# Designing a nanobody against Nematocida MAD1

How can a binder cover aromatic side chains while also satisfying the charges and backbone groups around them? That is the problem at this loop-rich site on MAD1, a spindle assembly checkpoint component from Nematocida.

Target sequence: MDRREIDELNKKMSSTIDLVGNIFGYEVKLIGNNRLAIRSLYAFDEDDVFIITVTKNGMQLDMNDYLKKFEKERKLYLDGAKSLGAFLSAVTLSLFEKNTFQ

Starting nanobody: QVQLQESGGGLVQAGGSLRLSCAASGTTFSRYPFGWYRQAPGKERELVASINGQGRANYADSVKGRFTISRDNAKNTVYLQMNSLKPEDTAVYYCAVKVPSSLRGDEYDIYWGQGTQVTVSS

Structure prediction before any mutation:
């Protein structure tokens, strides 16, 4: 593939990642070598991100200050159910419900 | 500290217009939800309009089509444009903001302004 074809594929891949993230209510950004910053669309601050480190052994959520603020959800969905998907869904639903006045 | 200051209230004839402003200070509020409430004498405070952290607005049925909430993040200010005013819109209008709690990622404190009087004469 020439340079133009590679650039076009990268743009299409980036757009697809953005669409999928928006469908599930998260923005996804690659940071550094093997880390993803993921942020709920309903998060209050730009720095309210979860960090995933990807290794040959799988994915790990880094215990950052933001993740510490979701102890109930961590115990239920990460420790108990062992489901990253359930955890992220629970966080987004809670943030969505509180992201307005009713 | 977080502070909200309403302005733009006053006396207006029925059918007229007013624009309320809510100036926020203390930090940047670009993603924080705001609401406009009103309270008439002898009545409970009611939500009139809200704008979420993503810019989506919602309105009480009694004001739909007449009132518009908007925000200017560069000025940390939220507005309520009130058109086709009626005597039943007479109330003290309050601005409110949700500010993230330090304890949980999905909790917040609510801060209120002092209120601005709107009086609509017939």
């Amino acid at each position: 593939m020439d340079r133009r074809e590679i650039d076009e594929l990268n743009k299409k891949m980036s757009s697809t990642i953005d669409l999928v993230g928006n469908i599930f209510g998260y923005e996804v950004k690659l940071i550094g070598n093997n880390r993803l910053a993921i942020r709920s669309l309903y998060a209050f601050d730009e720095d309210d991100v979860f960090i995933i480190t990807v290794t040959k052994n799988g994915m790990q959520l880094d215990m950052n200050d933001y993740l510490k603020k979701f102890e109930k959800e961590r115990k239920l969905y990460l420790d108990g159910a062992k489901s990253l998907g359930a955890f992220l869904s629970a966080v987004t639903l809670s943030l969505f419900e509180k992201n307005t006045f009713q | 500290q977080v502070q909200l200051q309403e302005s733009g209230g006053g006396l207006v004839q029925a059918g007229g217009s007013l624009r309320l402003s809510c100036a926020a200070s203390g930090t940047t509020f670009s993603r924080y939800p705001f609401g406009w409430y009103r309270q008439a004498p002898g009545k409970e405070r009611e939500l009139v309009a809200s704008i979420n952290g993503q810019g989506r607005a919602n309105y009480a049925d009694s004001v739909k089509g007449r009132f518009t909430i908007s925000r200017d993040n560069a000025k940390n200010t939220v507005y309520l444009q009130m058109n086709s005013l009626k005597p039943e819109d007479t109330a003290v209008y309050y601005c409110a903001v949700k500010v993230p709690s330090s304890l949980r990622g999905d909790e917040y404190d609510i801060y209120w302004g002092q209120g601005t009087q709107v009086t609509v004469s017939s």

All structures and binding outcomes here are computed, not measured. Numbering is sequential along each chain, not by an antibody scheme. Every edit is in the binder, whose binding loops are CDR1, CDR2 and CDR3. Each mutant is compared with the baseline, the best design so far.

## G53S/Q54I/A57T

In CDR2, the G53 backbone hydrogen-bonds to target N99, Q54 bonds to the target L41 backbone, and A57 has no steady contact. Is G53S/Q54I/A57T harmful or helpful?

Prediction: Harmful, apparently. No reliable binding pose emerges, so contacts cannot explain the loss. The starting design remains the baseline.

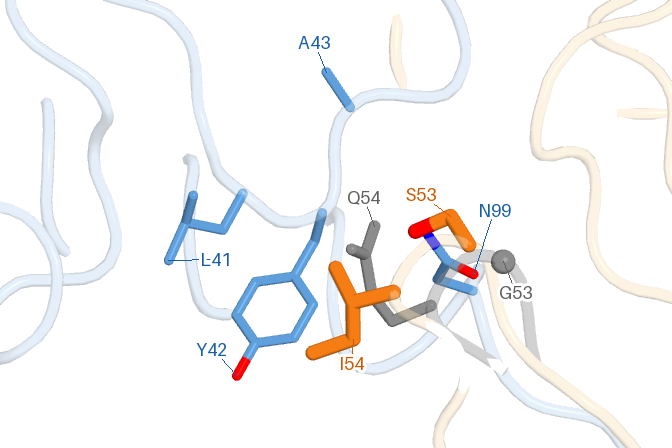
Q54I and G53S near target L41, Y42, A43 and N99, with old side chains gray, new ones orange and target residues blue. The close-ups each come from a single predicted structure, whose polar contacts are dashed; a bond that most other predictions lack is treated as absent in the text.

## T28N/Q54I/Y108V

T28 in CDR1 has no steady contact, Q54 bonds to the target L41 backbone, and Y108 in CDR3 rests against target F44 and K98. Is this mutant expected to bind more strongly or more weakly?

Prediction: More strongly. I54 packs against target L41 and Y42, V108 keeps the tyrosine's partners, and N28 makes no steady contact. Binder R31 gains contacts with target R39 and N99, while a few others lapse. Isoleucine plausibly suits its hydrophobic neighbours, though its effect is not isolated. This mutant becomes the baseline.

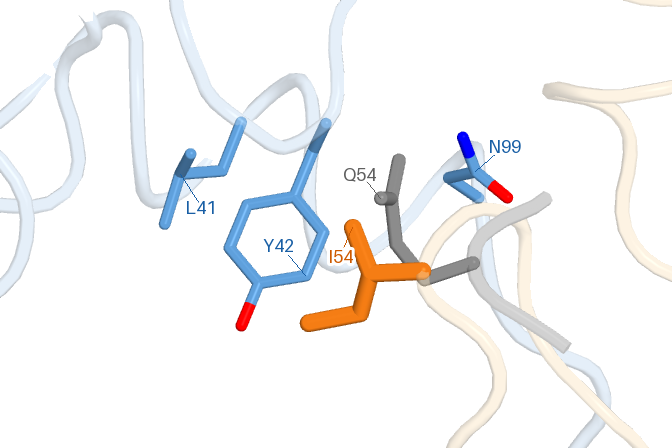
Q54I beside target L41, Y42 and N99.

## P33N/V97L/I110F

P33 in CDR1 sits against target F44, N99 and F101. In CDR3, V97 grazes target F101 and I110 has no steady partner. How do these edits alter recognition?

Prediction: Recognition worsens greatly, and the pose is uncertain. Polar asparagine may be a poor substitute for proline between aromatic rings.

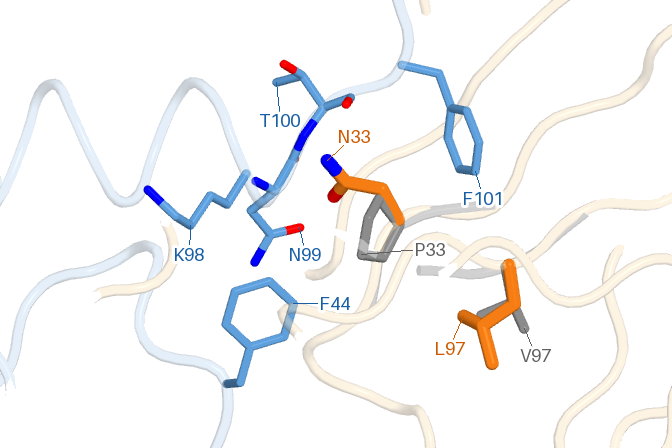
P33N and V97L, overlaid on the earlier pose, near target F44, N99 and F101.

## G53S/K98R/P100F/D106T

G53 bonds to target N99. In CDR3, K98 bonds to the target T100 backbone and lies against F101, P100 meets target F44, and D106 is near target E73. How do these edits change affinity?

Prediction: They probably lower it sharply. No dependable pose results; the larger side chains at 98 and 100 may crowd the interface.

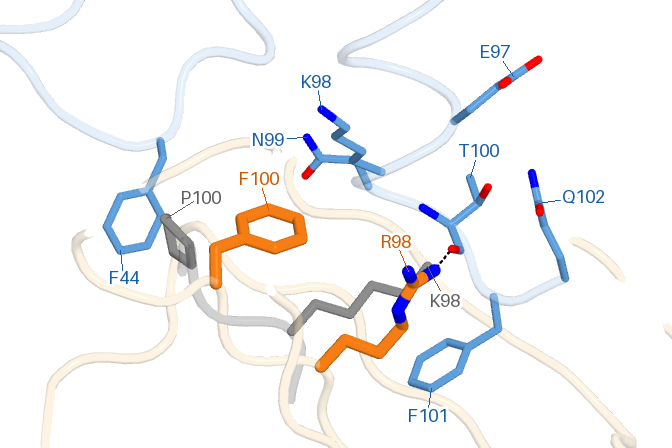
K98R and P100F near target F44, T100 and F101.

## R31Y/K98R/I110Y

R31 in CDR1 forms a salt bridge with target E27 and contacts R39, A43, F44, D45 and N99. Binder K98 holds target T100 and F101, while I110 has no steady contact. If I introduce these edits, does predicted binding go down?

Prediction: Yes, it drops steeply, with no trustworthy pose. Tyrosine cannot replace the salt bridge, which may contribute.

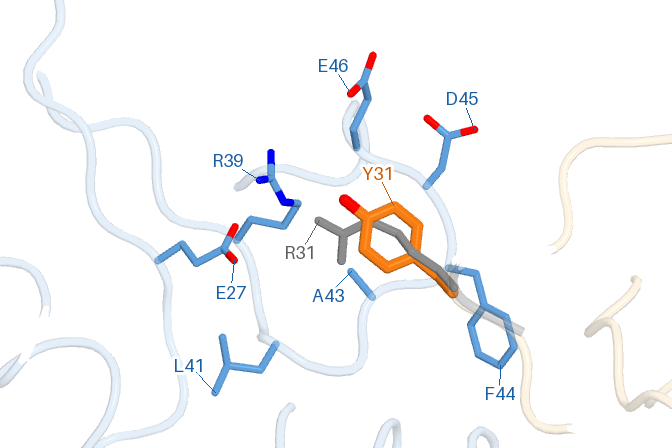
R31Y, overlaid on the earlier pose, near target E27, R39 and F44.

## Y32F/A96T/V108W

Y32 in CDR1 touches target F44, A96 in CDR3 touches target F101, and V108 meets target F44 and K98. Is this mutant expected to bind better than the baseline?

Prediction: No, it is a far poorer binder. Its placement is unresolved, but added bulk at 96 or 108 might fit badly against the target's rings.

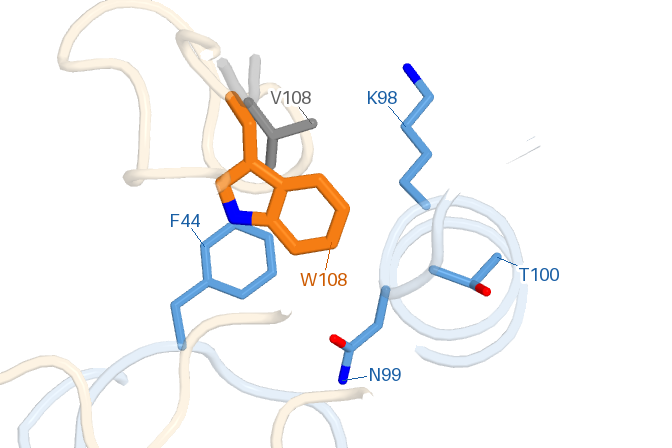
V108W beside target F44 and K98.

## F34S/I54V/K98E

F34 in CDR1 grazes target F101, I54 covers target L41 and Y42, and binder K98 engages target T100 and F101. Are these edits harmful or helpful?

Prediction: Very harmful, apparently, leaving no reliable pose. One possible cause is that glutamate cannot donate lysine's hydrogen bond to the target backbone.

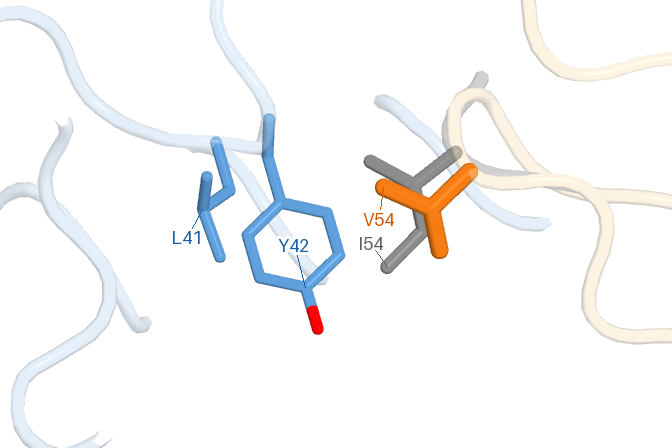
I54V, overlaid on the earlier pose, beside target L41 and Y42.

## R31H/P33N/K98R/P100F

Binder R31, P33 and P100 all touch target F44, while binder P33 and K98 touch target F101. Which is expected, a stronger binder or a weaker one?

Prediction: A much weaker one, without a settled pose. Replacing both prolines may reshape the loops around those rings.

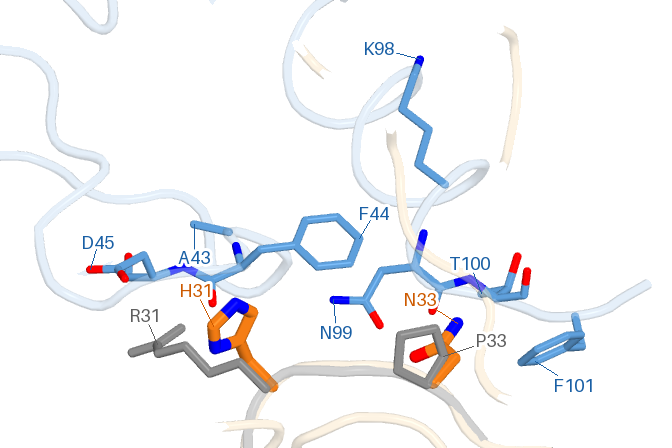
R31H and P33N, overlaid on the earlier pose, near target F44, D45 and F101.

## R31Y/K98S/G105D

R31 pairs with target E27, binder K98 bonds to target T100, and G105 in CDR3 brushes target K69. How do these edits alter recognition?

Prediction: Recognition worsens greatly. The new contacts are uncertain, but serine may be too short to do lysine's job, and the R31 charge is gone.

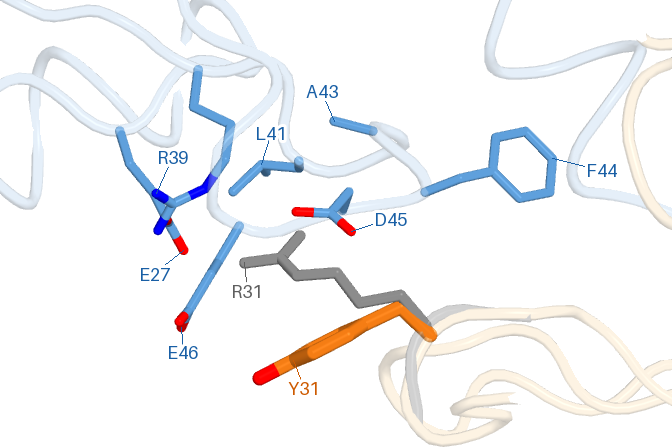
R31Y, superimposed on the earlier pose, with target E27, D45 and E46.

## R31Y/F34Y/I54V/K98L

R31 pairs with target E27, F34 skims target F101, I54 meets target L41 and Y42, and binder K98 bonds to target T100. How do these edits change affinity?

Prediction: They probably lower it greatly, and no credible pose appears. Leucine offers a greasy surface but lacks lysine's hydrogen-bonding tip, one of several possible causes.

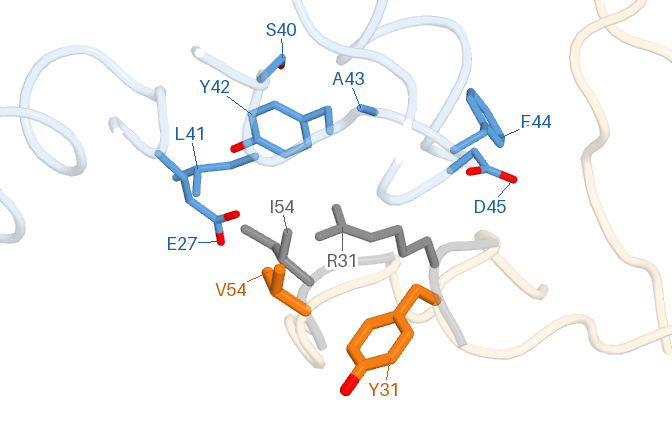
R31Y and I54V, overlaid on the earlier pose, near target E27, L41 and Y42.

## R31K/G53L/D106N

R31 reaches target E27 and the loop around F44, G53 bonds to target N99, and D106 lies near the like-charged target E73. If I make these edits, does predicted binding fall?

Prediction: Yes, sharply, with no dependable pose to show why. Keeping a positive charge at 31 and neutralising 106 is not enough in this combination.

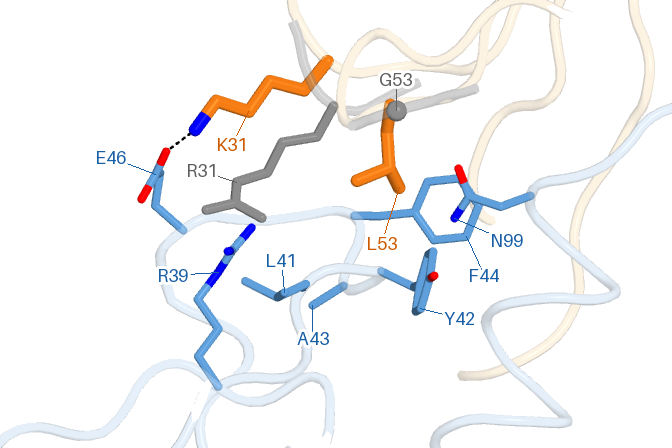
R31K and G53L near target R39, F44 and N99.

## F34L/N52G

F34 only brushes target F101, and N52 in CDR2 lightly touches target Y42, N99 and T100. Is this mutant expected to bind better than the baseline?

Prediction: No, far worse, and its pose is unresolved. Such light contacts do not explain the loss; these residues may support loop shape.

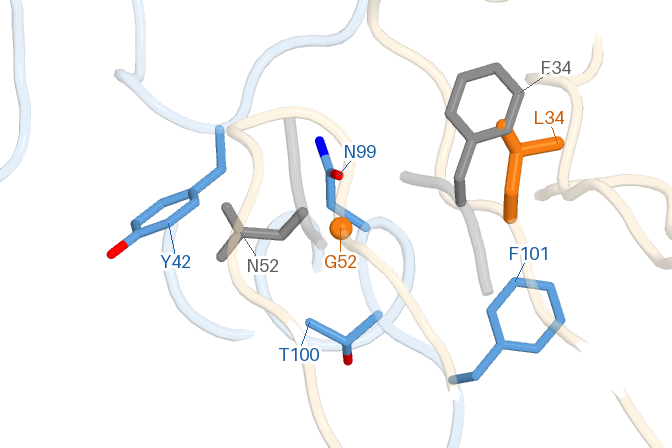
N52G and F34L near target Y42, N99, T100 and F101.

## R31E/Y32T/P33R/G53S

R31, Y32 and P33 gather against target F44, R31 also pairs with target E27, and G53 bonds to target N99. Are these edits harmful or helpful?

Prediction: Very harmful, apparently, with no reliable pose. The target's acidic residues could repel E31, and R33 may not fit proline's space.

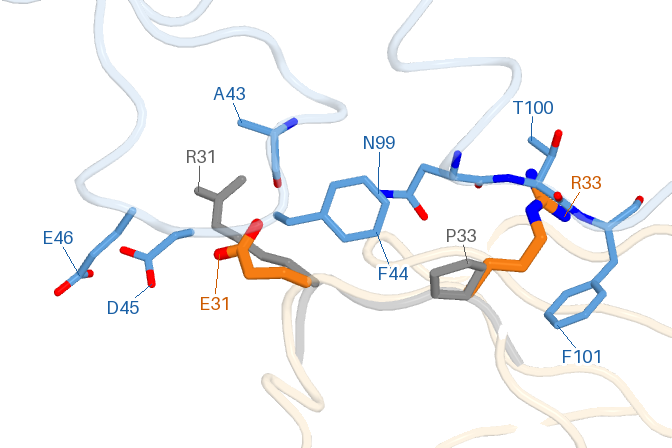
R31E and P33R, overlaid on the earlier pose, near target F44, E46 and F101.

## S50K/N52L

In CDR2, S50 grazes target F101 and N52 skims target Y42, N99 and T100. Should we expect a stronger binder or a weaker one?

Prediction: A much weaker one. The pose is uncertain, though there may be little room for a long, charged lysine beside target F101.

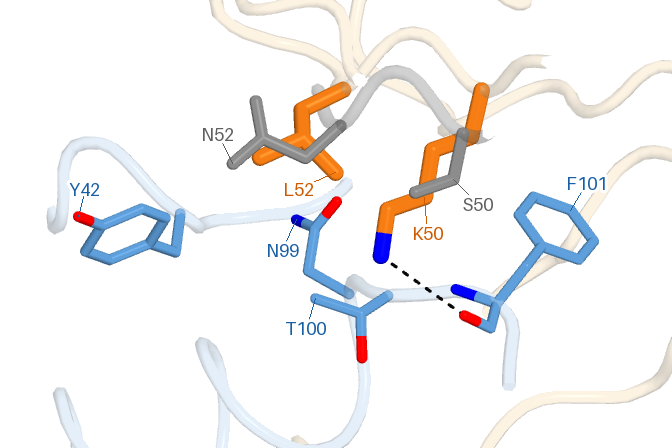
S50K and N52L near target Y42, N99, T100 and F101.

## I54F/V99G/D106T

I54 lies against target L41 and Y42, V99 in CDR3 has no steady contact, and D106 is near target E73. How do these edits alter recognition?

Prediction: Recognition worsens greatly, leaving no convincing pose. Extra bulk at 54 or a floppier CDR3 could be responsible. The baseline is still T28N/Q54I/Y108V.

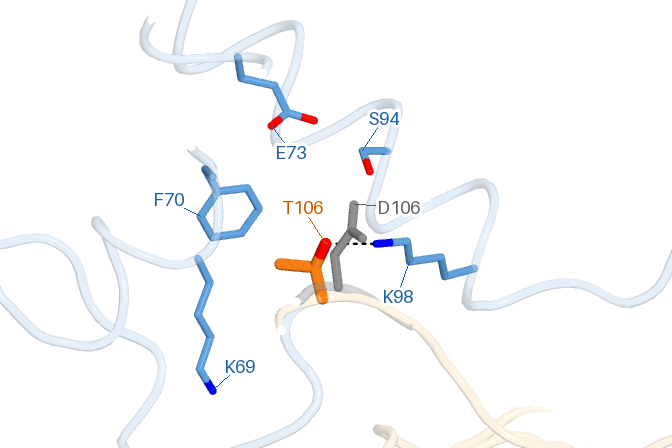
D106T near target K69, F70, E73, S94 and K98.

## Y32S/G35A/G105S/D106G

In CDR1, Y32 touches target F44 and G35 grazes target F101. G105 brushes target K69, and D106 sits near target E73. How do these edits change affinity?

Prediction: They probably raise it. A35 packs against target F101, the G106 backbone bonds to target K98, and S105 still brushes target K69. S32 has no steady contact. Binder R31 gains bonds to the target S40 and L41 backbones, while it and G53 lose theirs to target N99.

Better packing and less charge repulsion may both help, but the edits cannot be separated. All four join the baseline.

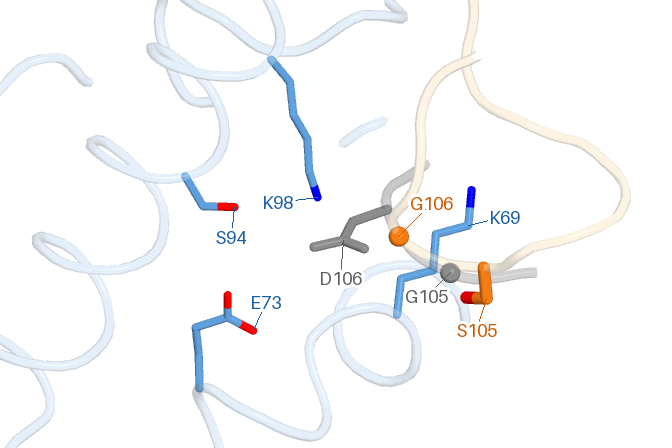
D106G and G105S near target K69, E73, S94 and K98.

## G53S/L103E

G53 now only skims target N99, and L103 in CDR3 has no steady contact. If I introduce G53S/L103E, does predicted binding go down?

Prediction: No, it goes up. S53 hydrogen-bonds to target N99 through both backbone and side chain, while E103 finds no steady partner. Binder N28 now bonds to the target F44 backbone and S50 packs against target F101, although R31 loses its bonds to target S40 and L41.

The serine's bonds plausibly help. Earlier losses involving G53S may reflect its companion edits or different baselines. Both edits are kept.

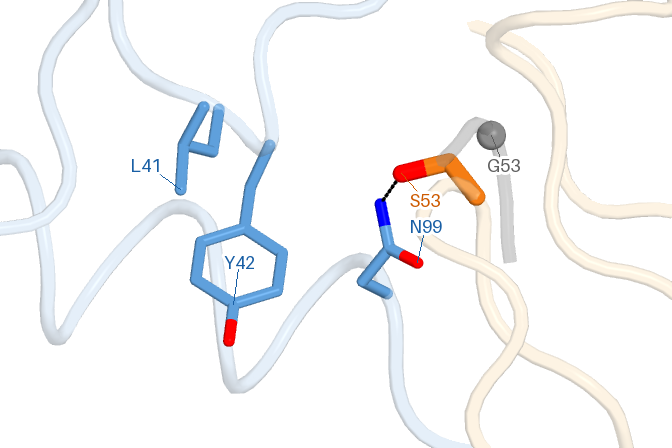
G53S beside target L41, Y42 and N99.

## R31G/F34Y

R31 now forms salt bridges with target E27 and E46 and lies along the A43 to E46 loop. F34 grazes target F101. Is this mutant expected to bind better than the baseline?

Prediction: No, it is a far poorer binder. G31 only brushes target A43, F44 and N99, while Y34 still grazes target F101. Losing arginine's network is the likelier cause, though F34Y may contribute. Neither edit is kept.

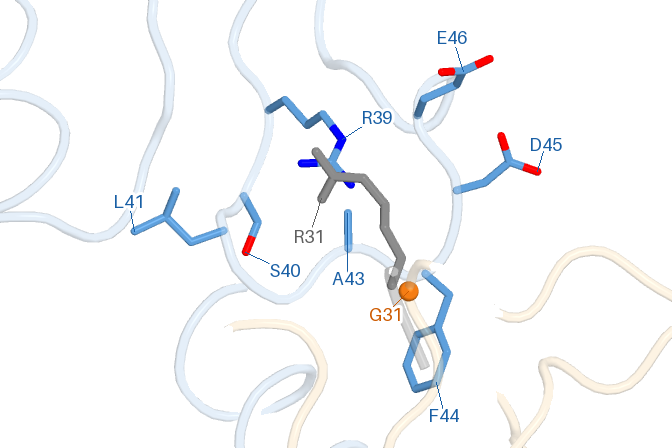
R31G near target R39, A43, F44, D45 and E46.

## The final design and what this target wants

The best design carries T28N/Y32S/G35A/G53S/Q54I/L103E/G105S/D106G/Y108V. Its interface is confidently modelled, and it is predicted to bind far better than the start.

Final sequence: QVQLQESGGGLVQAGGSLRLSCAASGTNFSRSPFAWYRQAPGKERELVASINSIGRANYADSVKGRFTISRDNAKNTVYLQMNSLKPEDTAVYYCAVKVPSSERSGEVDIYWGQGTQVTVSS

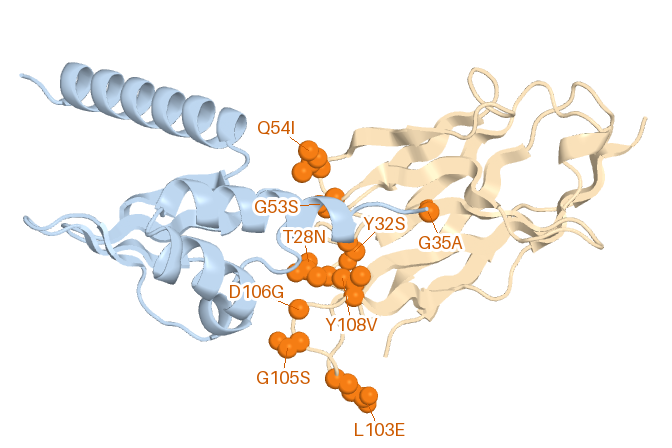
The final complex, with the target pale blue, the binder pale orange and side chains that differ from the start as orange spheres.

The predictions favor close packing around two target rings. Binder P33, P100 and V108 meet target F44, while binder P33, A35, S50, K98 and framework Y37 and L47 surround target F101. Isoleucine at binder position 54 extends the hydrophobic contact to target L41 and Y42.

Among the binder's polar contacts, they favor arginine at 31 for target E27 and E46, lysine at 98 for the target T100 backbone, serine at 53 for target N99, and asparagine at 28 for the target F44 backbone. Glycine at 106 bonds to target K98 without placing an acid beside E73.

They disfavor combinations that replace binder R31, P33, F34, N52, K98 or P100, or that add large side chains beside the target's rings. Because every mutant combines edits, each single-position preference remains an inference.